Student: A single tryptophan stands out on the helical site of our target, sigma-70 region 2 from Sphingobacterium nematocida. The binder is a nanobody, numbered sequentially rather than by an antibody scheme.

Target: MIVKTNMPTTIDTYWDKFLNGDKFAFEQIYRSLVPQLYEYGMRHYKDETLVRDAIQDVFVKFWESRAKLKNITSPKHYLLVAMKKRP

Starting binder: QVQLQESGGGLVQPGGSLRLSCAASGSISSIDSMGWYRQAPGKQREPVAISLLGRLLFYAEPVKGRFTISRDNAQNKVYLQMNSLKPEDTAVYYCWLGEHPFEPPSWGQGTQVTVSS

Structure prediction before any mutation:
């Protein structure tokens, strides 16, 4: 069995910079998570326009609320919960 | 896959203005993320102006107040208006578009901007 090394994720790499308002870090986090949110949204809504609107909204709020996110354990889970709570 | 062509670069004196254009080969109406990066000699490519998620507009600190990004969906173009140019703005400027959530962004080949007396 080949032992895998633990590699930092894109989110791990850019998280502190994102919290401090680094826009490039936010872009990297956004790009790493969008495919998963898109897959979730398409399974739930089955309407690409609604899914894209939802992704835009949750990520805009994610950026705007970044000062409150210092202690969250999973940005992915946070965003998926935000997607679920939309009408 | 969208192809991108930058234009509008050139030689300009300090204090001058240039307007860069980025022509896309197809519709950009569904694209919510776009931007301009630049690469100066001996430096890494860096962000200049980024529009994300159709709503978030970021400028690098050295260009804030001098540069403006905009788009024209009818013409499938993205623009960078550059005012009050300084020698430090000398670089190759690249546009990019985030066409699809699952795909890497499309990049242009770049256009040279030189600010020199």
């Amino acid at each position: 069995m080949i032992v895998k090394t633990n590699m930092p994720t894109t989110i791990d790499t850019y998280w502190d910079k994102f919290l401090n308002g680094d826009k490039f870090a936010f872009e990297q986090i956004y790009r790493s998570l969008v495919p998963q949110l898109y897959e979730y949204g398409m399974r739930h809504y089955k309407d690409e326009t609604l899914v894209r609107d939802a992704i835009q909204d949750v990520f805009v709020k994610f950026w705007e609320s970044r000062a409150k996110l210092k202690n969250i354990t999973s940005p992915k889970h946070y965003l998926l919960v935000a997607m679920k709570k939309r009408p | 896959q969208v192809q991108l062509q930058e234009s509008g670069g050139g030689l300009v004196q300090p204090g001058g203005s240039l307007r860069l254009s980025c022509a896309a080969s197809g519709s950009i109406s569904s694209i919510d993320s776009m931007g301009w990066y630049r690469q100066a000699p001996g430096k890494q490519r860096e962000p200049v102006a980024i529009s994300l998620l159709g709503r978030l507009l970021f400028y690098a600190e050295p260009v804030k107040g001098r540069f403006t990004i905009s788009r024209d969906n009818a013409q499938n173009k993205v623009y960078l208006q550059m005012n009050s140019l300084k020698p430090e703005d000398t670089a190759v400027y690249y546009c990019w578009l985030g066409e699809h959530p699952f795909e890497p962004p499309s990049w242009g080949q770049g256009t040279q901007v030189t600010v020199s007396s």

Tutor: That tryptophan is the target's Trp63, beside its Phe26 and Val60, facing the binder's CDR2 loop. CDR3 reaches toward target Val34 and Tyr38. However plausible, all the structures and outcomes here are computed, not measured.

Student: Each mutant builds on the best design so far. We begin with serine 30 to aspartate and phenylalanine 58 to leucine. The serine makes a backbone hydrogen bond with target Arg52; the phenylalanine rests on target Lys23, Phe26 and Trp63. Might this mutant bind more poorly?

Tutor: Yes, poorer binding is expected. No reliable pose emerges, so neither edit can be singled out.

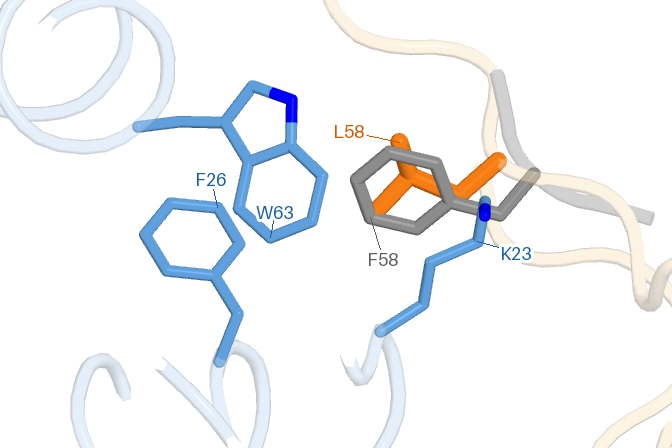
Phenylalanine 58 to leucine near target Lys23, Phe26 and Trp63, with the old side chain gray, the new orange and the target blue. Each close-up shows one of several predicted models, with close polar atoms joined by dashes; the text follows the consensus of the predictions, so the two can differ.

Student: In CDR3, histidine 100 only grazes target Tyr38, and glutamate 103 has no lasting contact. Do histidine 100 to phenylalanine and glutamate 103 to proline make a better or worse binder?

Tutor: A better one, by prediction, and both carry forward. Phe100 nestles against target Val34, Tyr38, Arg52 and Ile55, while Pro103 brushes target Arg31. A nonpolar ring probably suits this greasy patch, though proline may also help by stiffening the loop.

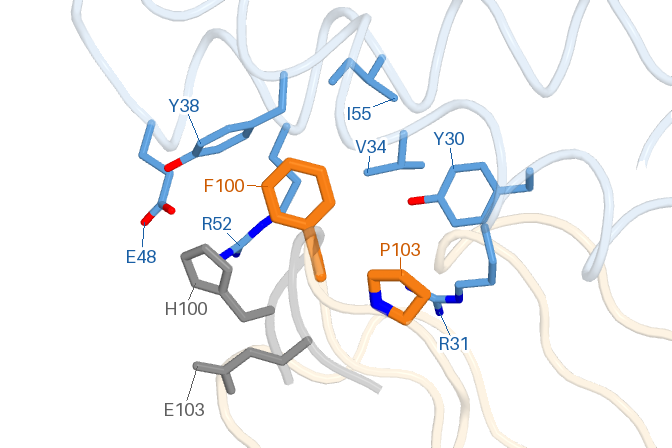
Histidine 100 to phenylalanine and glutamate 103 to proline, with target Arg31, Val34, Tyr38 and Ile55.

Student: In CDR2, isoleucine 50 skims target Lys23, and leucine 56 lies against target Phe26, Val60 and Trp63. True or false: isoleucine 50 to lysine with leucine 56 to isoleucine weakens binding.

Tutor: True, predicted binding is far weaker, with no dependable pose. The new lysine may repel target Lys23, and isoleucine's branching near the backbone may fit poorly.

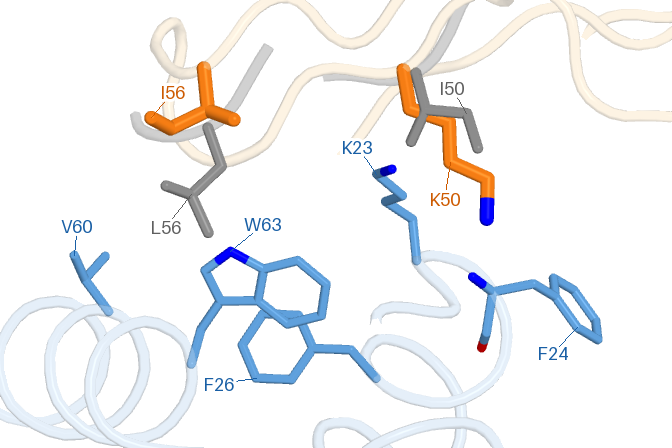
Isoleucine 50 to lysine and leucine 56 to isoleucine, overlaid on the earlier pose near target Lys23, Phe26 and Trp63.

Student: Serine 33 hydrogen-bonds to target Arg31, and leucine 53 meets target Tyr30, Gln56 and Phe59. Do serine 33 to tryptophan and leucine 53 to tyrosine improve on the best design so far?

Tutor: No, modelled binding declines sharply and the placement becomes uncertain. Both side chains grow, so crowding is plausible.

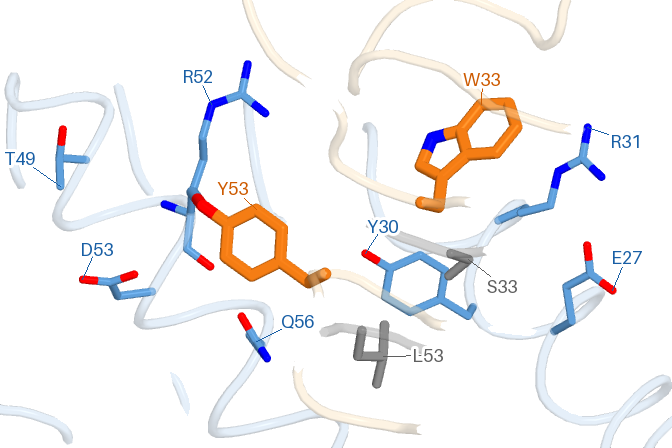
Serine 33 to tryptophan and leucine 53 to tyrosine, with target Glu27, Tyr30, Arg31 and Gln56.

Student: Glycine 98 lightly touches target Arg31, which glutamate 99 engages through a backbone hydrogen bond. Might glycine 98 to arginine with glutamate 99 to arginine bind more poorly?

Tutor: No, predicted binding is similar, and neither edit is kept. Arg98 forms a salt bridge with target Glu27 and leans on target Tyr30, but Arg99 holds nothing steadily. Gain and loss may cancel.

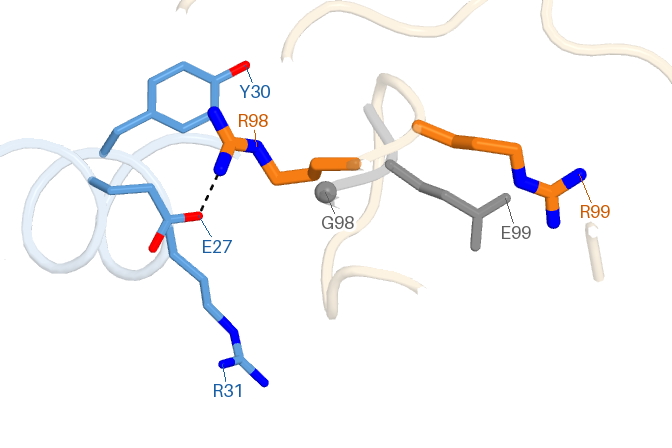
Glycine 98 to arginine and glutamate 99 to arginine, with target Glu27, Tyr30 and Arg31.

Student: Leucine 52 sits against target Phe26 and Glu27, and leucine 56 against target Phe26, Val60 and Trp63. Is the binder better or worse after leucine 52 to aspartate and leucine 56 to isoleucine?

Tutor: Much worse, the prediction says, with no trustworthy pose. Aspartate would put negative charge beside target Glu27, though the isoleucine could also be responsible.

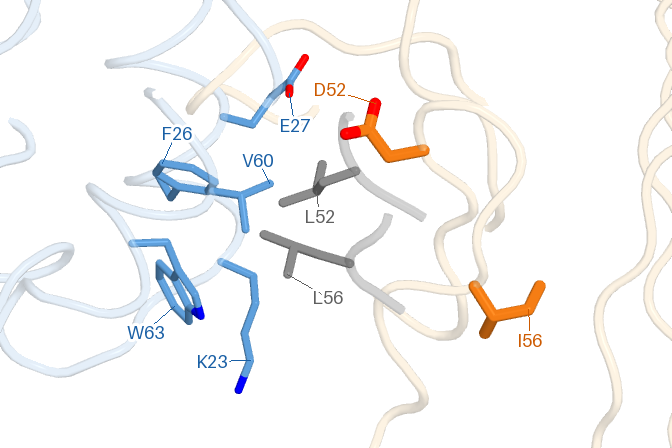
Leucine 52 to aspartate and leucine 56 to isoleucine, overlaid on the earlier pose near target Phe26, Glu27 and Trp63.

Student: In CDR1, aspartate 32 hydrogen-bonds to target Tyr30 and pairs with target Arg31; leucine 56 still meets target Trp63. True or false: aspartate 32 to tyrosine with leucine 56 to glutamine weakens binding.

Tutor: True, it is expected to be far weaker, and no pose is convincing. Removing a charge pair and putting an amide on a nonpolar patch could each be costly.

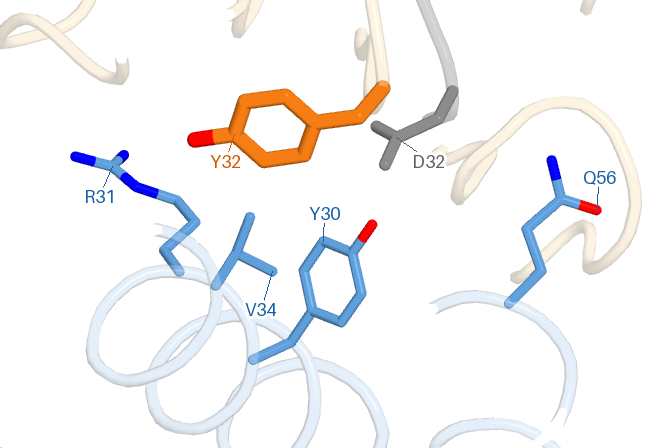
Aspartate 32 to tyrosine, with target Tyr30, Arg31 and Gln56.

Student: Phenylalanine 100 covers target Val34, Tyr38, Arg52 and Ile55, while phenylalanine 102 grazes target Arg31. Do phenylalanine 100 to valine and phenylalanine 102 to isoleucine improve binding?

Tutor: No, computed binding declines, without a reliable pose. Valine may be too short to span that patch.

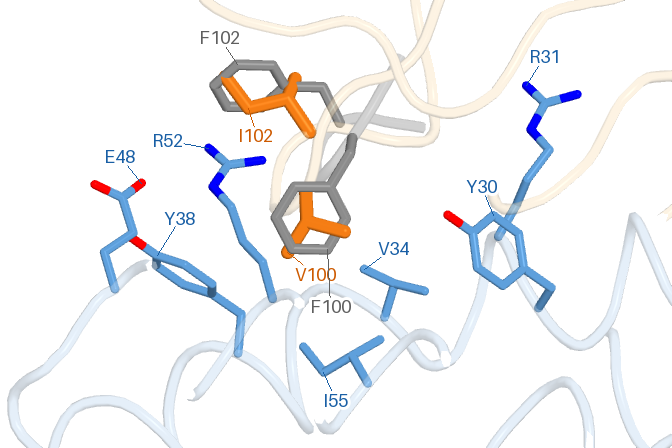
Phenylalanine 100 to valine and phenylalanine 102 to isoleucine, with target Arg31, Val34, Tyr38 and Ile55.

Student: Isoleucine 31 has no stable contact, and phenylalanine 58 touches target Lys23 and Trp63. Might isoleucine 31 to leucine with phenylalanine 58 to alanine bind more poorly?

Tutor: No, it is predicted to bind far better, and both edits stay. Leu31 reaches target Arg52 and Gln56 and makes a backbone hydrogen bond with target Tyr30. Ala58 tucks against target Lys23 and Phe24. Perhaps alanine, smaller than either phenylalanine or leucine, lets the binder settle differently, but the credit cannot be divided.

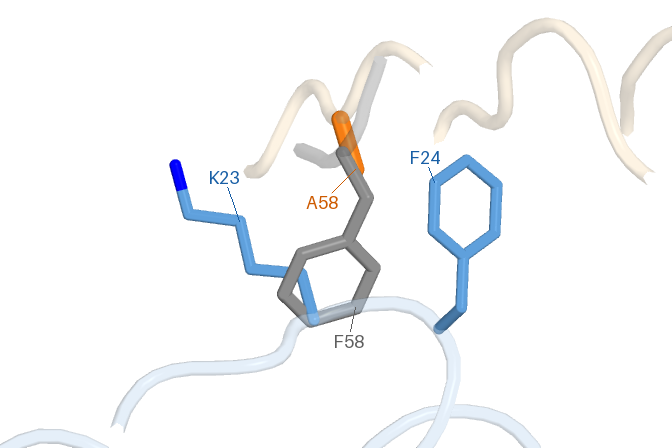
Phenylalanine 58 to alanine near target Lys23 and Phe24, with the old binder overlaid on the new pose.

Student: Serine 29 now hydrogen-bonds to target Arg52, and serine 33 to target Glu27. Do serine 29 to glutamine and serine 33 to arginine make a better or worse binder?

Tutor: A worse one, as modelled. Gln29 loses its hold. Arg33 pairs with target Glu27 but sits near the like-charged target Arg31. Like tryptophan, it may be too bulky here.

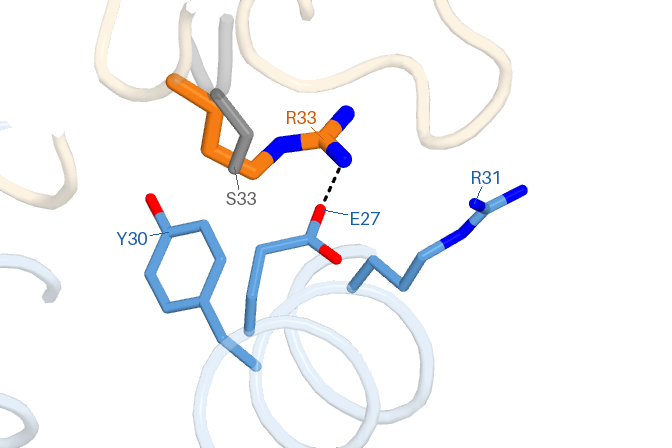
Serine 33 to arginine, with target Glu27, Tyr30 and Arg31.

Student: Leucine 31 touches target Tyr30, Arg52 and Gln56, and phenylalanine 100 spans target Val34, Tyr38, Arg52 and Ile55. True or false: leucine 31 to phenylalanine with phenylalanine 100 to valine weakens binding.

Tutor: True, predicted binding weakens. Phe31 keeps the packing but loses the backbone bond to target Tyr30. Val100 gains one to target Arg52 yet misses target Ile55, again suggesting insufficient reach.

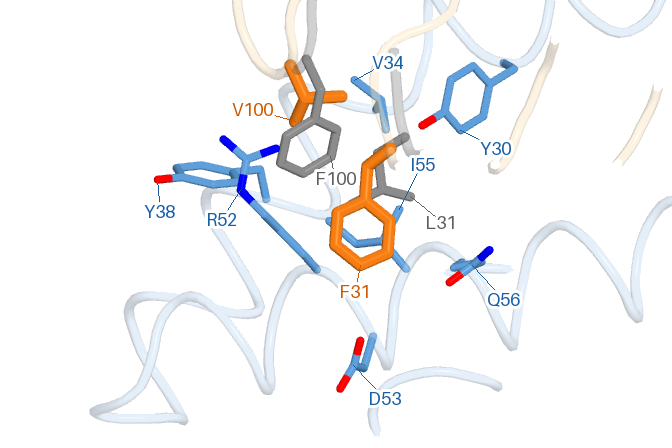
Leucine 31 to phenylalanine and phenylalanine 100 to valine, with target Tyr30, Tyr38, Arg52 and Ile55.

Student: Arginine 55 has no persistent contact, and proline 101 rests on target Tyr38. Do arginine 55 to methionine and proline 101 to phenylalanine improve on the best design so far?

Tutor: No, binding is expected to decline. Met55 reaches target Val60 and Phe101 stays on target Tyr38, but binder Phe100 slips off target Ile55. Proline may have been holding the loop in shape.

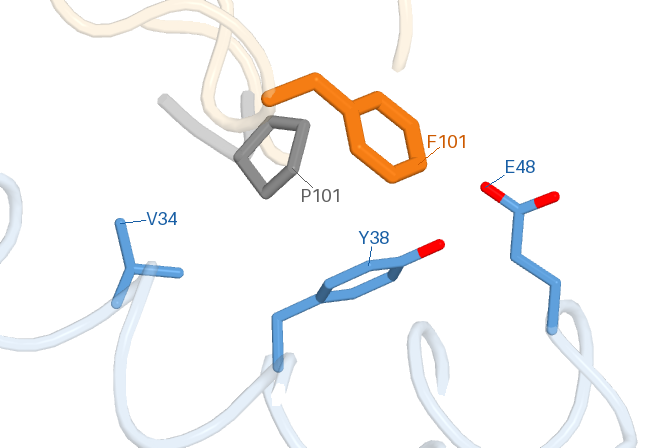
Proline 101 to phenylalanine, with target Val34, Tyr38 and Glu48.

Student: Alanine 58 lies against target Lys23 and Phe24, and phenylalanine 100 on the patch around target Ile55. Might alanine 58 to tryptophan with phenylalanine 100 to histidine bind more poorly?

Tutor: Yes, far poorer binding is predicted, with no credible pose. Tryptophan probably crowds its spot, and the more polar histidine made little contact in the starting design.

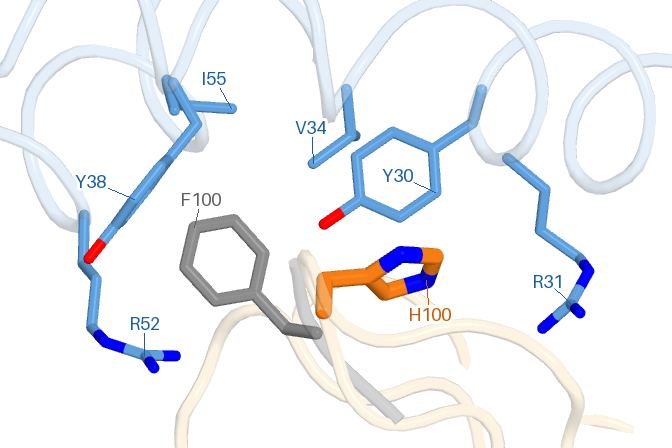
Phenylalanine 100 to histidine, with target Val34, Tyr38, Arg52 and Ile55.

Student: Leucine 56 touches target Phe26 and Trp63, and tryptophan 96 touches target Glu27 and Arg31. Is the binder better or worse after leucine 56 to phenylalanine and tryptophan 96 to arginine?

Tutor: Better, by prediction, so both are kept. Phe56 extends its contacts to target Lys23 and Val60, while Arg96 makes none that last. Binder Asp32 now engages target Tyr30 and Arg31, though neighbouring CDR1 hydrogen bonds disappear. The ring plausibly fills this aromatic patch better than leucine, isoleucine or glutamine, but its effect is not isolated.

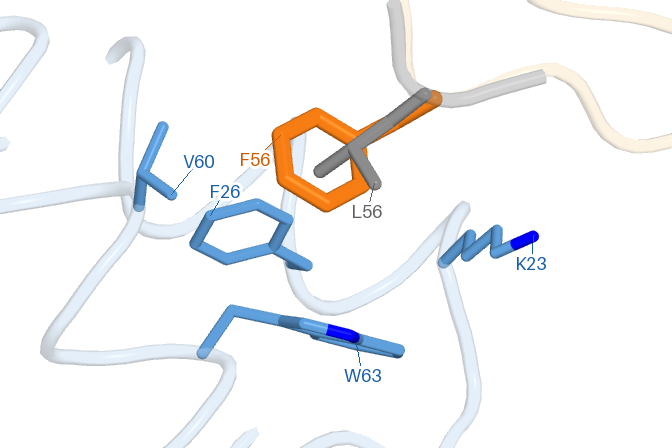
Leucine 56 to phenylalanine, with target Lys23, Phe26, Val60 and Trp63.

Student: Glycine 98 skims target Arg31, and phenylalanine 102 makes a backbone hydrogen bond with it. True or false: glycine 98 to serine with phenylalanine 102 to serine weakens binding.

Tutor: True, modelled binding is weaker. Ser98 hydrogen-bonds to target Arg31, but Ser102 lets go, and binder Asp32 loses target Tyr30 and Arg31. The new bond may come at the salt bridge's expense.

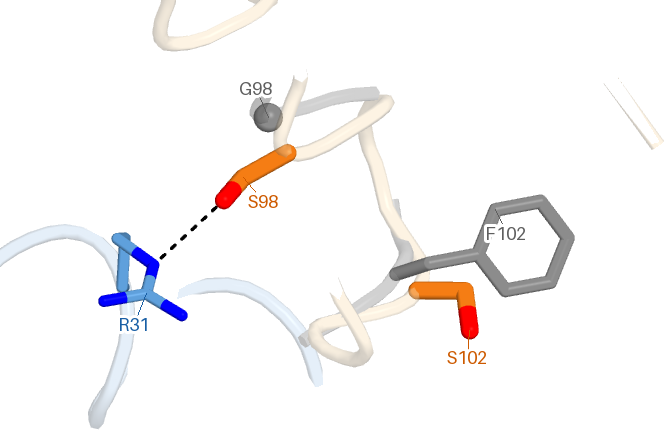
Glycine 98 to serine and phenylalanine 102 to serine, with target Arg31.

Student: With glycine 98 near target Arg31 and proline 101 on target Tyr38, do glycine 98 to serine and proline 101 to tyrosine improve binding?

Tutor: No, predicted binding declines. Tyr101 merely retains target Tyr38. Ser98 again bonds to target Arg31 while binder Asp32 loses it, which fits the same trade.

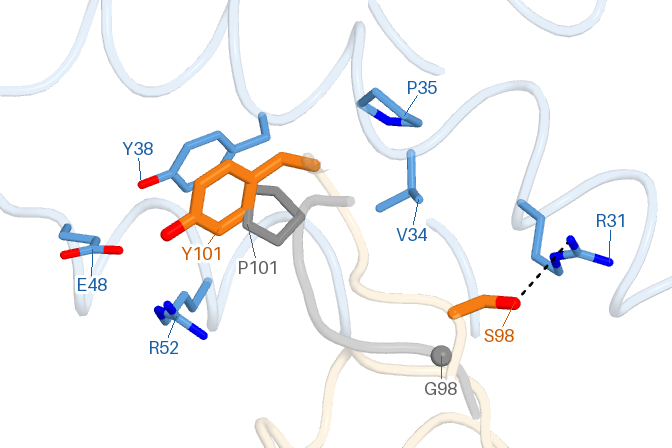
Glycine 98 to serine and proline 101 to tyrosine, with target Arg31 and Tyr38.

Student: Proline 101 contacts target Tyr38, whereas proline 105 has no steady partner. Might proline 101 to tyrosine with proline 105 to glutamate bind more poorly?

Tutor: Yes, poorer binding is expected. Tyr101 keeps that contact and Glu105 finds none. Binder Arg96 approaches the like-charged target Arg31, and binder Asp32 loses its salt bridge. Removing prolines may loosen CDR3.

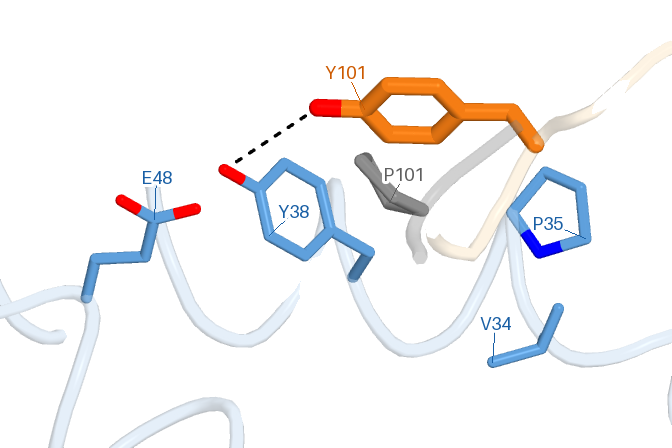
Proline 101 to tyrosine, with target Val34, Pro35 and Tyr38.

Student: Leucine 52 fits against target Phe26, Glu27 and Tyr30, and leucine 57 brushes target Lys23. Do leucine 52 to tyrosine and leucine 57 to tryptophan make a better or worse binder?

Tutor: A much worse one, as computed. Tyr52 hydrogen-bonds to the backbone of target Lys23 but leaves target Tyr30, and Trp57 adds no contact. Binder Asp32 also loses its partners. The spot may suit a compact, nonpolar side chain.

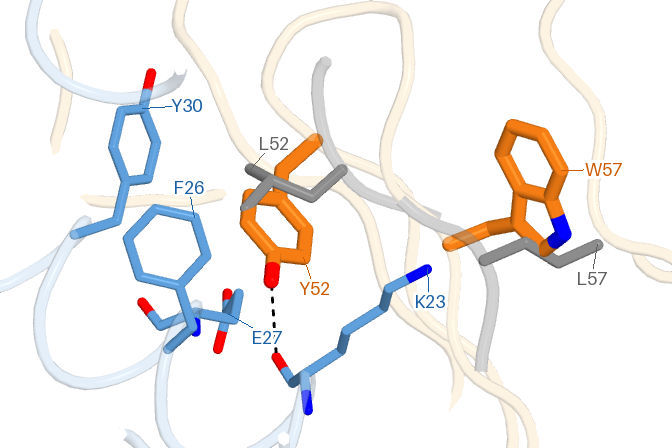
Leucine 52 to tyrosine and leucine 57 to tryptophan, with target Lys23, Phe26, Glu27 and Tyr30.

Student: Which design is best overall?

Tutor: The one carrying Leu31, Phe56, Ala58, Arg96, Phe100 and Pro103. It has a confidently modelled interface and is predicted to bind far better than the start.

Final binder: QVQLQESGGGLVQPGGSLRLSCAASGSISSLDSMGWYRQAPGKQREPVAISLLGRFLAYAEPVKGRFTISRDNAQNKVYLQMNSLKPEDTAVYYCRLGEFPFPPPSWGQGTQVTVSS

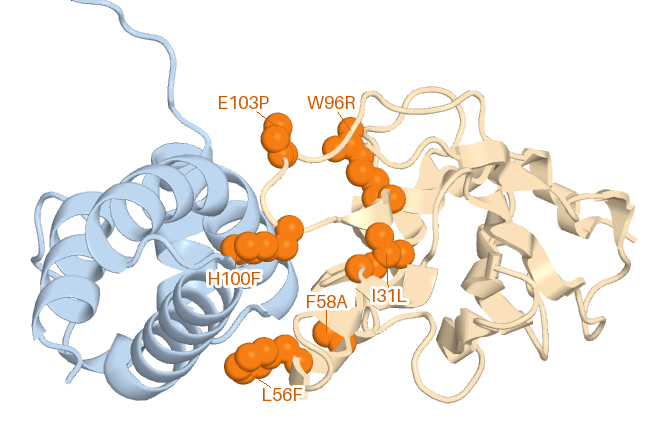
The final complex, with the target pale blue, the binder pale orange and the changed side chains as orange spheres.

Student: So what does this target want from a binder?

Tutor: The predictions favor a phenylalanine on each of two nonpolar patches: binder position 56 against target Phe26, Val60 and Trp63, and position 100 against target Val34, Tyr38, Val51 and Ile55. Between them, they favor binder leucines 52 and 53 around target Tyr30, with Asp32 and a small Ser33 serving target Arg31 and Glu27. Binder Ile50 and a small Ala58 suit target Lys23 and Phe24, and Pro101 suits target Tyr38.

They disfavor bulk at binder positions 33 and 58, charge at 50 and 52, isoleucine or glutamine at 56, valine or histidine at 100, serine at 98 and aromatic replacements at 101. Since the edits come in pairs, each preference remains an inference.